Interviewer: The target is a DUF3489 domain-containing protein from Rhodobacterales: MSKSRQTKIDKVTAMLRRPAGATLEALCKATGWQPHSARAALSTLRKKGAEIERRPSETRGGPSSYHLVAGQEAR

The starting antibody Fv, numbered sequentially along each chain, is: VH: QVQLVQSGAEVKKPGASVKVSCKAFGYTFTRYELHWVRQAPGQGLEWVGWISPRGRYARYAQKFQGRVTMTRDTSISTAYMELSRLRSDDTAVYYCARESRLDFSGQLDYWGQGTMVTVSS VL: DIQMTQSPSSVSASVGDRVTIACQASQSVYNFLNWYQQRPGKAPQLLIYKASTLQSGVPSRFSGSGSGTDFTLTINSLQPEDFATYYCQQSFTGPYTFGGGTKLEIK

Predicted starting complex, target first:
């Protein structure tokens, strides 16, 4: 995995810890990735043991947000 | 036009609870997340927690876990923060603040006027 | 948790001066760095978000720069209303954290 890709995955991981988590759109904007690449990064993180919760939008038709569950962060 | 109006000052004894309200005007209340931030006299700003747009989820700073509860009543566009087992070092101004939806950047674009909570014996 | 360090803690300056306030994060926050102004007895107000984007209605004498760990708020040609306390805040990851503040006083 290239350093640039790993740096973007680290950025994603940190954004999943924001109080509101992150939507796929927010992750794409932050990384420059297409949606399928952001989804792949979430899958990769889960395979490495990250507990990522998907929460449905509280607005009908709105996007889901993704959250790193407390206690699964580095350190 | 956007405005957050908070409940009035409170004086409490140690061990009591306080519930601060924050009423929203001029925007769609259920589309925005809210944060609570406090400031002890002469001190800086300290993040207390966050509540989701319709109140299904909340997150609290570790030091407040187990003592703080944040709720929302969407029928009256009002958010609440309740802090229990008060101590003298909980004396502070408590602010509600709206998180902007711009650029997914997490900035707090509108703040309530603050509510002074004084805890003394 | 990401620690935010502001310097100086206070600064004295005159109307018309240029003032620079520094903010350092304990790890990269990229451009997820916001600045707030708090006048005495008032709530904080958003000045700058995304490190360098001025909030609507903020005068152009305010500017922000930096990315990663080192950030700067600059006020060109201070006005009387600029004497206040300034806070940086990271919104990159939870919990959101604030700098300790910089109090700007009239000389």
């Amino acid at each position: 995995m290239s350093k640039s890709r790993q740096t973007k995955i680290d950025k994603v991981t940190a954004m999943l810890r924001r109080p509101a988590g992150a939507t796929l759109e927010a992750l794409c904007k932050a990384t420059g990735w297409q949606p399928h690449s952001a989804r792949a990064a979430l899958s990769t993180l889960r395979k490495k043991g990250a507990e990522i919760e998907r929460r449905p939008s509280e607005t009908r038709g709105g996007p889901s947000s993704y959250h790193l569950v407390a206690g699964q962060e580095a350190r | 036009q956007v405005q957050l109006v908070q409940s009035g000052a409170e004086v409490k004894k140690p061990g009591a609870s306080v519930k601060v309200s924050c009423k929203a005007f001029g925007y769609t209340f259920t589309r925005y997340e809210l944060h609570w931030v406090r400031q002890a006299p002469g001190q800086g700003l300290e993040w207390v927690g966050w509540i989701s747009p319709r109140g299904r989820y909340a997150r609290y700073a570790q030091k407040f876990q187990g003592r703080v509860t944040m709720t929302r009543d969407t029928s009256i566009s009002t958010a609440y923060m309740e802090l229990s087992r008060l101590r003298s070092d909980d004396t502070a101004v408590y602010y509600c603040a709206r998180e902007s939806r711009l650029d997914f950047s997490g900035q707090l674009d509108y703040w309530g006027q603050g509510t002074m909570v004084t805890v003394s014996s | 948790d990401i620690q935010m360090t502001q310097s100086p803690s206070s600064v004295s300056a005159s109307v018309g001066d240029r003032v620079t306030i520094a903010c350092q994060a304990s790890q990269s926050v990229y451009n997820f760095l916001n600045w707030y102004q708090q006048r005495p007895g008032k709530a904080p107000q958003l000045l700058i978000y995304k490190a360098s984007t001025l909030q609507s209605g903020v005068p152009s004498r305010f500017s922000g720069s930096g990315s990663g760990t080192d950030f700067t708020l600059t006020i060109n040609s201070l006005q009387p209303e600029d004497f206040a306390t300034y806070y940086c805040q990271q919104s990159f990851t939870g919990p959101y954290t604030f700098g300790g503040g910089t109090k700007l006083e009239i000389k």

Designer: All structures and binding effects here are model predictions, not experimental findings.

Interviewer: Consider VH histidine 35 to glutamine. Does it raise, lower or preserve predicted binding?

Designer: It lowers it. VH His35 has no stable target contact and the variant cannot be placed confidently, so contacts don't explain the loss. The starting design remains the template, our best so far.

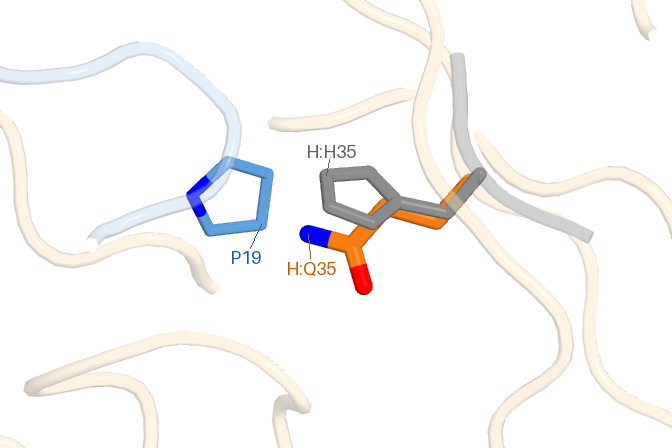
VH histidine 35 (gray) to glutamine (orange), overlaid on the template pose, with target Pro19 (blue). Only one of the repeated predictions is pictured each time, with dashes for its possible hydrogen bonds; the text goes by what most predictions agree on, which may be fewer bonds.

Interviewer: Assume VH glycine 55 to tyrosine were introduced. Is binding predicted to drop?

Designer: Yes, it is. VH Gly55 only grazes target Glu58, and tyrosine gives no reliable pose. This CDR-H2 position may need glycine's small size or flexibility.

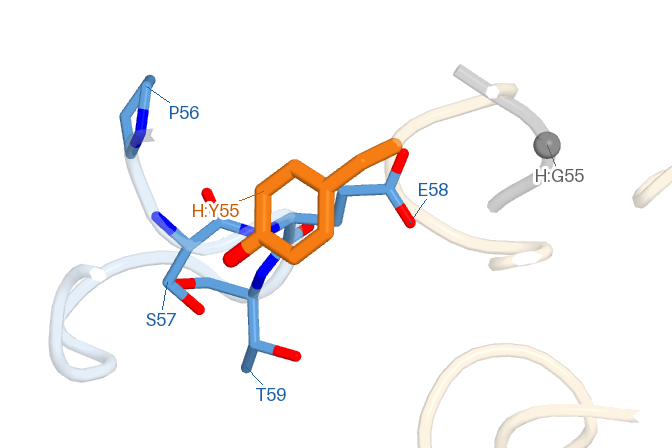
VH glycine 55 to tyrosine, with target Pro56 through Thr59.

Interviewer: Is predicted binding better with VH glutamate 33 to arginine?

Designer: No, far worse. VH Glu33 rests against target Ala20. The variant's pose is uncertain, but a longer, positive side chain may fit poorly there.

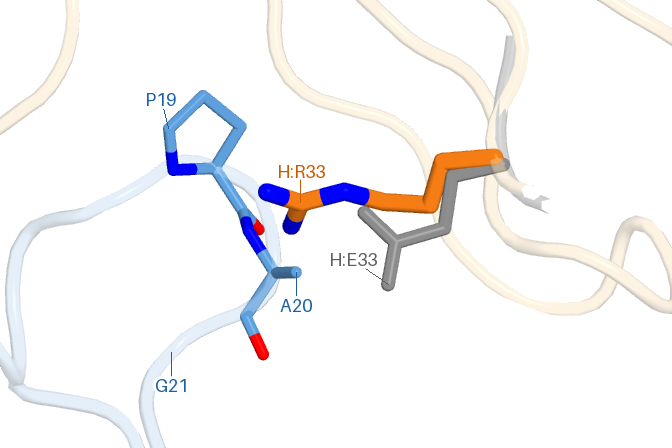
VH glutamate 33 to arginine, with target Pro19, Ala20 and Gly21.

Interviewer: In which direction does VH serine 52 to lysine push predicted binding?

Designer: Sharply downward. VH Ser52 hydrogen-bonds to target Glu58. Lysine yields no dependable pose despite its complementary charge, perhaps because it is too long.

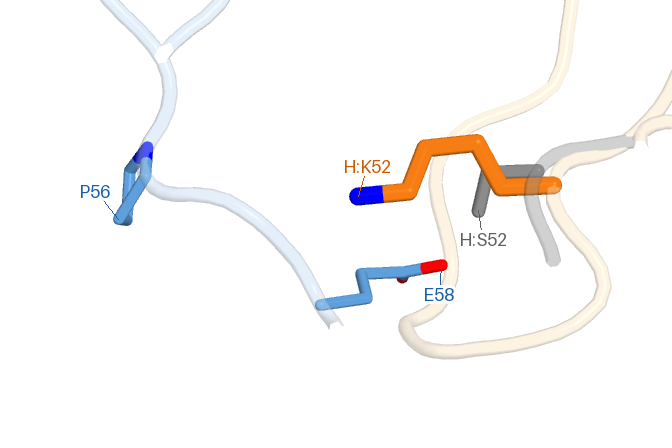
VH serine 52 to lysine, with target Pro56 and Glu58.

Interviewer: Consider VH arginine 56 to serine. Does modelled binding rise, fall or hold?

Designer: It falls. VH Arg56 lies against target Glu58 and hydrogen-bonds to it through the binder's backbone. Serine may be too small to pack likewise, though its pose is unresolved.

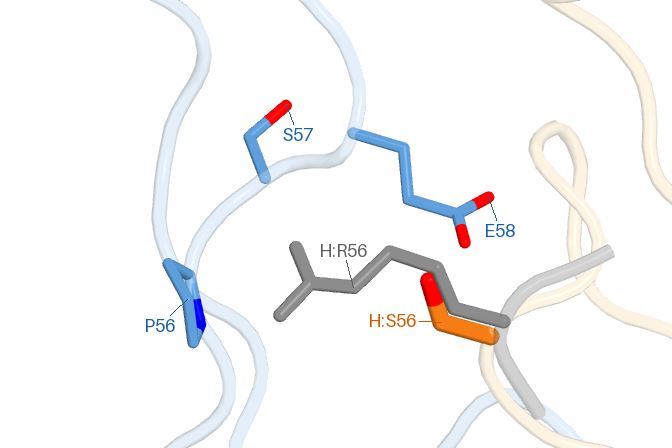
VH arginine 56 to serine, with target Pro56, Ser57 and Glu58.

Interviewer: Assume VH arginine 56 to threonine instead. Is binding predicted to drop?

Designer: No, it's predicted to stay about level. Threonine keeps the packing and backbone bond to target Glu58 and adds a side-chain hydrogen bond to it, so positive charge seems dispensable here. The template keeps arginine.

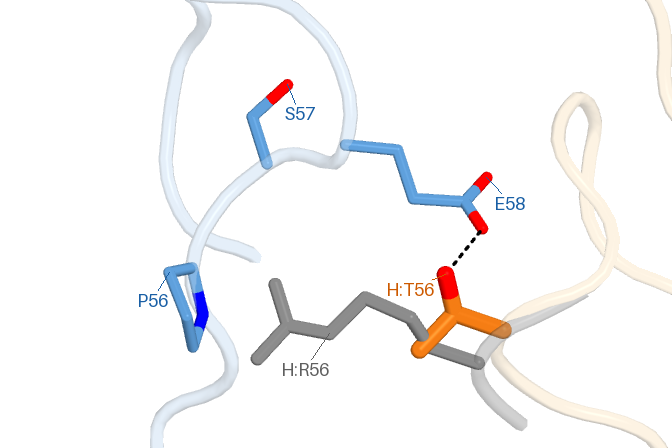
VH arginine 56 to threonine, with target Pro56, Ser57 and Glu58.

Interviewer: Is predicted binding better with VH glutamate 33 to valine, VH glycine 55 to lysine and VL threonine 93 to lysine together?

Designer: No, far worse. The original residues touch target Ala20, Glu58 (faintly) and Ala14, respectively. The variant has no trustworthy pose, and no single mutation can be blamed.

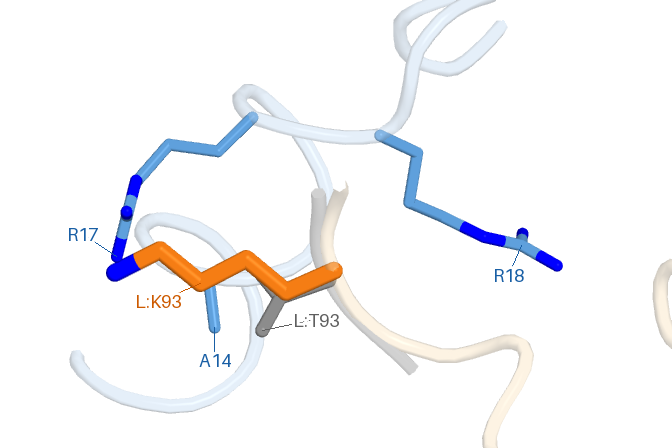
VL threonine 93 to lysine, with target Ala14, Arg17 and Arg18.

Interviewer: In which direction does VH aspartate 103 to threonine push computed binding?

Designer: Strongly upward, and this variant becomes the template. VH Asp103 in CDR-H3 forms a salt bridge with target Lys29, whereas threonine makes no lasting contact. The contacts don't explain the gain.

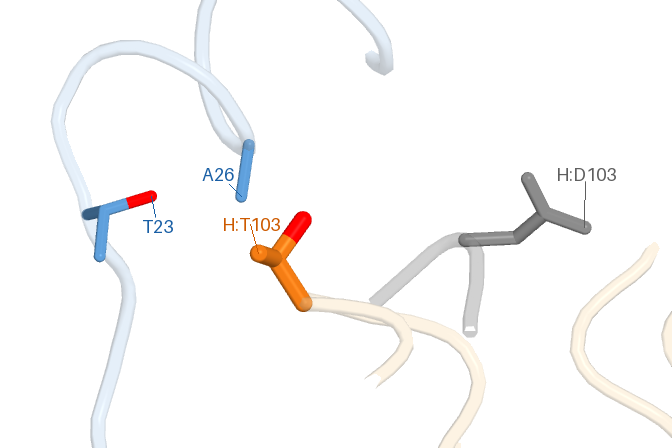
VH aspartate 103 to threonine, with target Thr23 and Ala26.

Interviewer: Consider VL phenylalanine 92 to glutamine. Does it raise, lower or preserve predicted binding?

Designer: It lowers it greatly. VL Phe92 covers Lys11, Ala14 and Met15 on a target helix. The variant docks differently, with glutamine's backbone bonding to target Arg39. A polar side chain probably suits the original, largely nonpolar patch poorly.

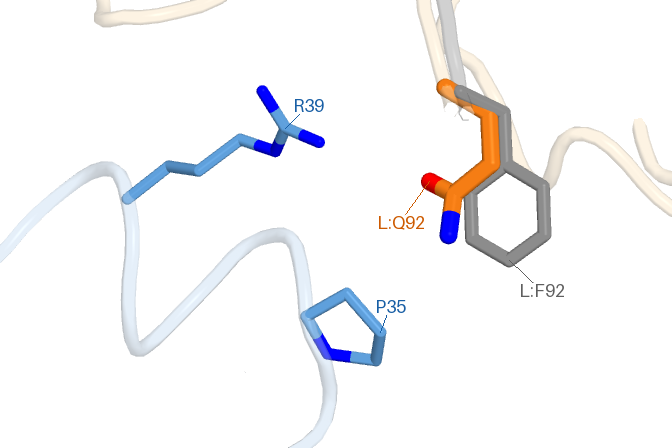
VL phenylalanine 92 to glutamine, with target Pro35 and Arg39.

Interviewer: Assume VL threonine 93 to glutamine were introduced. Is binding predicted to drop?

Designer: Yes, steeply. VL Thr93 sits against target Ala14 and hydrogen-bonds to its backbone. Glutamine touches target Ala14 and Arg17 but loses that bond, which apparently outweighs new CDR-H2 contacts with target Glu58 and Pro19.

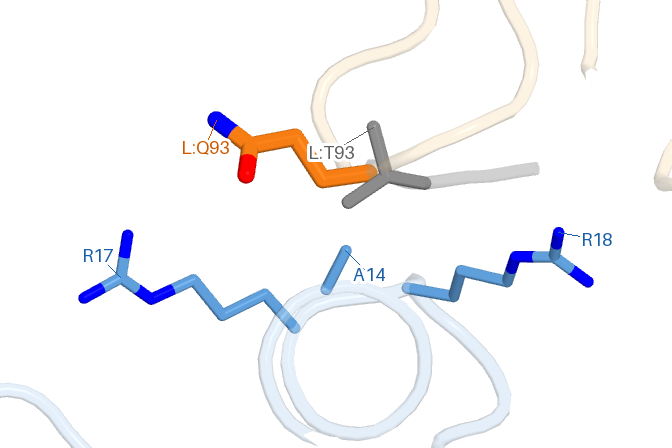
VL threonine 93 to glutamine, with target Ala14, Arg17 and Arg18.

Interviewer: Is the antibody expected to bind better with VL phenylalanine 92 to leucine?

Designer: Yes, better, making this the template. Leucine keeps only target Ala14 of phenylalanine's packing partners, but its backbone bonds to target Arg18. Meanwhile VL Phe32 reaches target Lys11, VH Arg59 meets target Pro19, and the VH Gly55 backbone bonds to target Glu58. A smaller hydrophobic side chain may let the loops settle better.

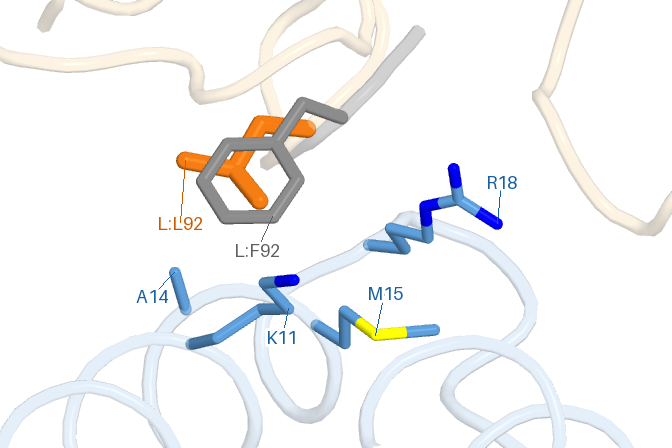
VL phenylalanine 92 to leucine, with target Lys11, Ala14, Met15 and Arg18.

Interviewer: In which direction do VH arginine 54 to alanine, VL phenylalanine 32 to isoleucine and VL tyrosine 96 to glutamate together push predicted binding?

Designer: Far downward. In the template, VH Arg54 holds target Glu58, while the aromatics cover target Lys11, Met15, Arg18 and Pro19. The variant sits differently: alanine has no stable contact, isoleucine meets target Arg39, and glutamate forms a salt bridge with target Arg54. Lost aromatic packing may contribute, but the effects can't be separated.

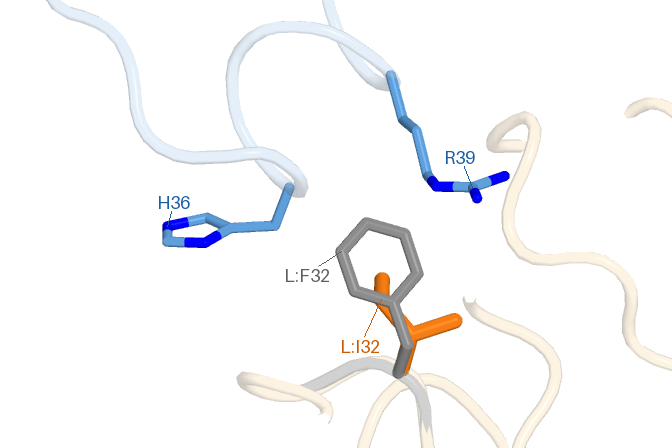
VL phenylalanine 32 to isoleucine, with target His36 and Arg39.

Interviewer: Consider VH arginine 56 to asparagine. Does modelled binding rise, fall or hold?

Designer: It falls sharply, leaving no convincing pose. Arginine and threonine both pack against target Glu58; asparagine, like serine, may offer too little nonpolar surface for that.

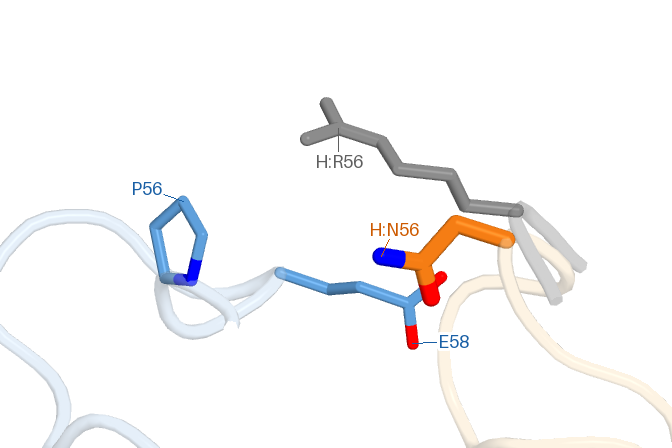
VH arginine 56 to asparagine, with target Pro56 and Glu58.

Interviewer: Assume VH tryptophan 50 to leucine, VH glycine 55 to valine and VL leucine 92 to glutamine were combined. Is binding predicted to drop?

Designer: Yes, heavily. VH Trp50 covers target Pro19 and Ala20, VH Gly55 bonds to target Glu58, and VL Leu92 contacts target Ala14 and Arg18. The variant's placement is uncertain, and any of the mutations could contribute.

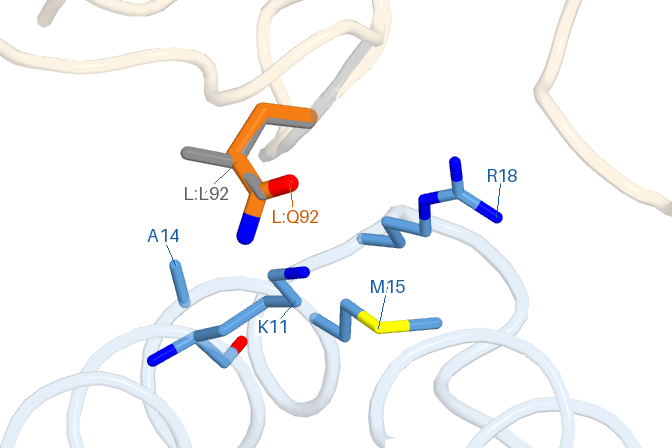
VL leucine 92 to glutamine, with target Lys11, Ala14, Met15 and Arg18.

Interviewer: Is predicted binding better with VH glutamate 33 to aspartate, VH threonine 103 to aspartate and VH glutamine 107 to alanine?

Designer: Yes, better, and all three enter the template. VH Asp103 restores the salt bridge to target Lys29, VH 33 still just brushes target Ala20, and VH 107 has no persistent contact either way. Some CDR-H2 contacts with target Glu58 and Pro19 disappear. No mutation alone earns the credit, especially as removing that bridge earlier accompanies a large predicted gain.

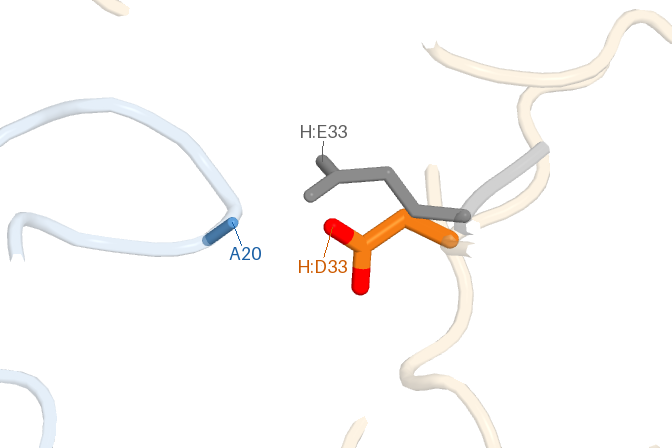
VH glutamate 33 to aspartate, with target Ala20.

Interviewer: In which direction does VH glycine 106 to arginine push computed binding?

Designer: Steeply downward, so the template stands. VH Gly106 skims target Arg18. Arginine might crowd and repel that residue, though no reliable pose confirms it.

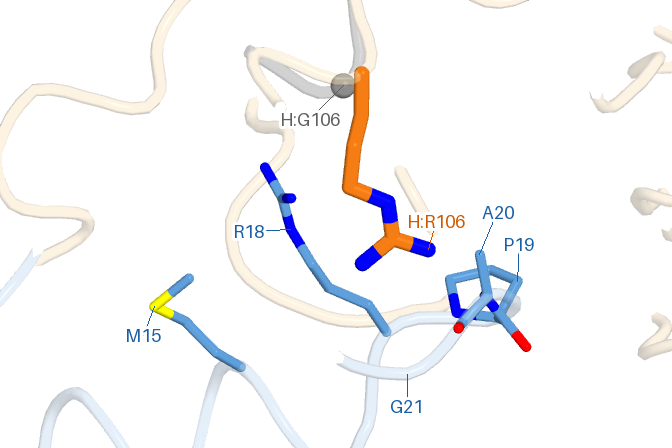
VH glycine 106 to arginine, with target Met15 and Arg18 through Gly21.

Interviewer: Which design is best overall?

Designer: The one carrying VH glutamate 33 to aspartate, VH glutamine 107 to alanine and VL phenylalanine 92 to leucine, with VH 103 back at its original aspartate. It has a confidently modelled interface and is predicted to bind far better than the start.

Its sequence is: VH: QVQLVQSGAEVKKPGASVKVSCKAFGYTFTRYDLHWVRQAPGQGLEWVGWISPRGRYARYAQKFQGRVTMTRDTSISTAYMELSRLRSDDTAVYYCARESRLDFSGALDYWGQGTMVTVSS VL: DIQMTQSPSSVSASVGDRVTIACQASQSVYNFLNWYQQRPGKAPQLLIYKASTLQSGVPSRFSGSGSGTDFTLTINSLQPEDFATYYCQQSLTGPYTFGGGTKLEIK

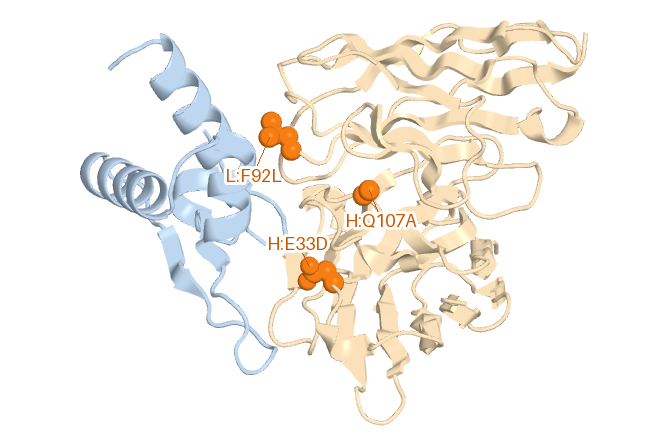
The final complex, with the target pale blue, the binder pale orange and side chains differing from the start as orange spheres.

Interviewer: What does this target want from a binder?

Designer: The predictions favor aromatics around the target's Arg18 to Ala20 loop, namely VH Trp47 and Trp50 and VL Phe32 and Tyr96. The backbones of VH Phe104, VH Ser105 and VL Ser91 bond to target Arg18, and that of VL Gly94 to target Arg17.

Along the target's helices, they favor a hydrophobic residue at VL 92, leucine over phenylalanine, and a hydrogen-bonding threonine at VL 93, both against target Ala14. The rings of VL Tyr30 and VH Phe104 add packing. Around target Glu58, they favor a small serine at VH 52, the backbone bond from VH Arg54, and arginine or threonine at VH 56.

They disfavor long, positive side chains at VH 33, 52 and 106, bulk at VH 55, serine or asparagine at VH 56, and glutamine at VH 35, VL 92 or VL 93.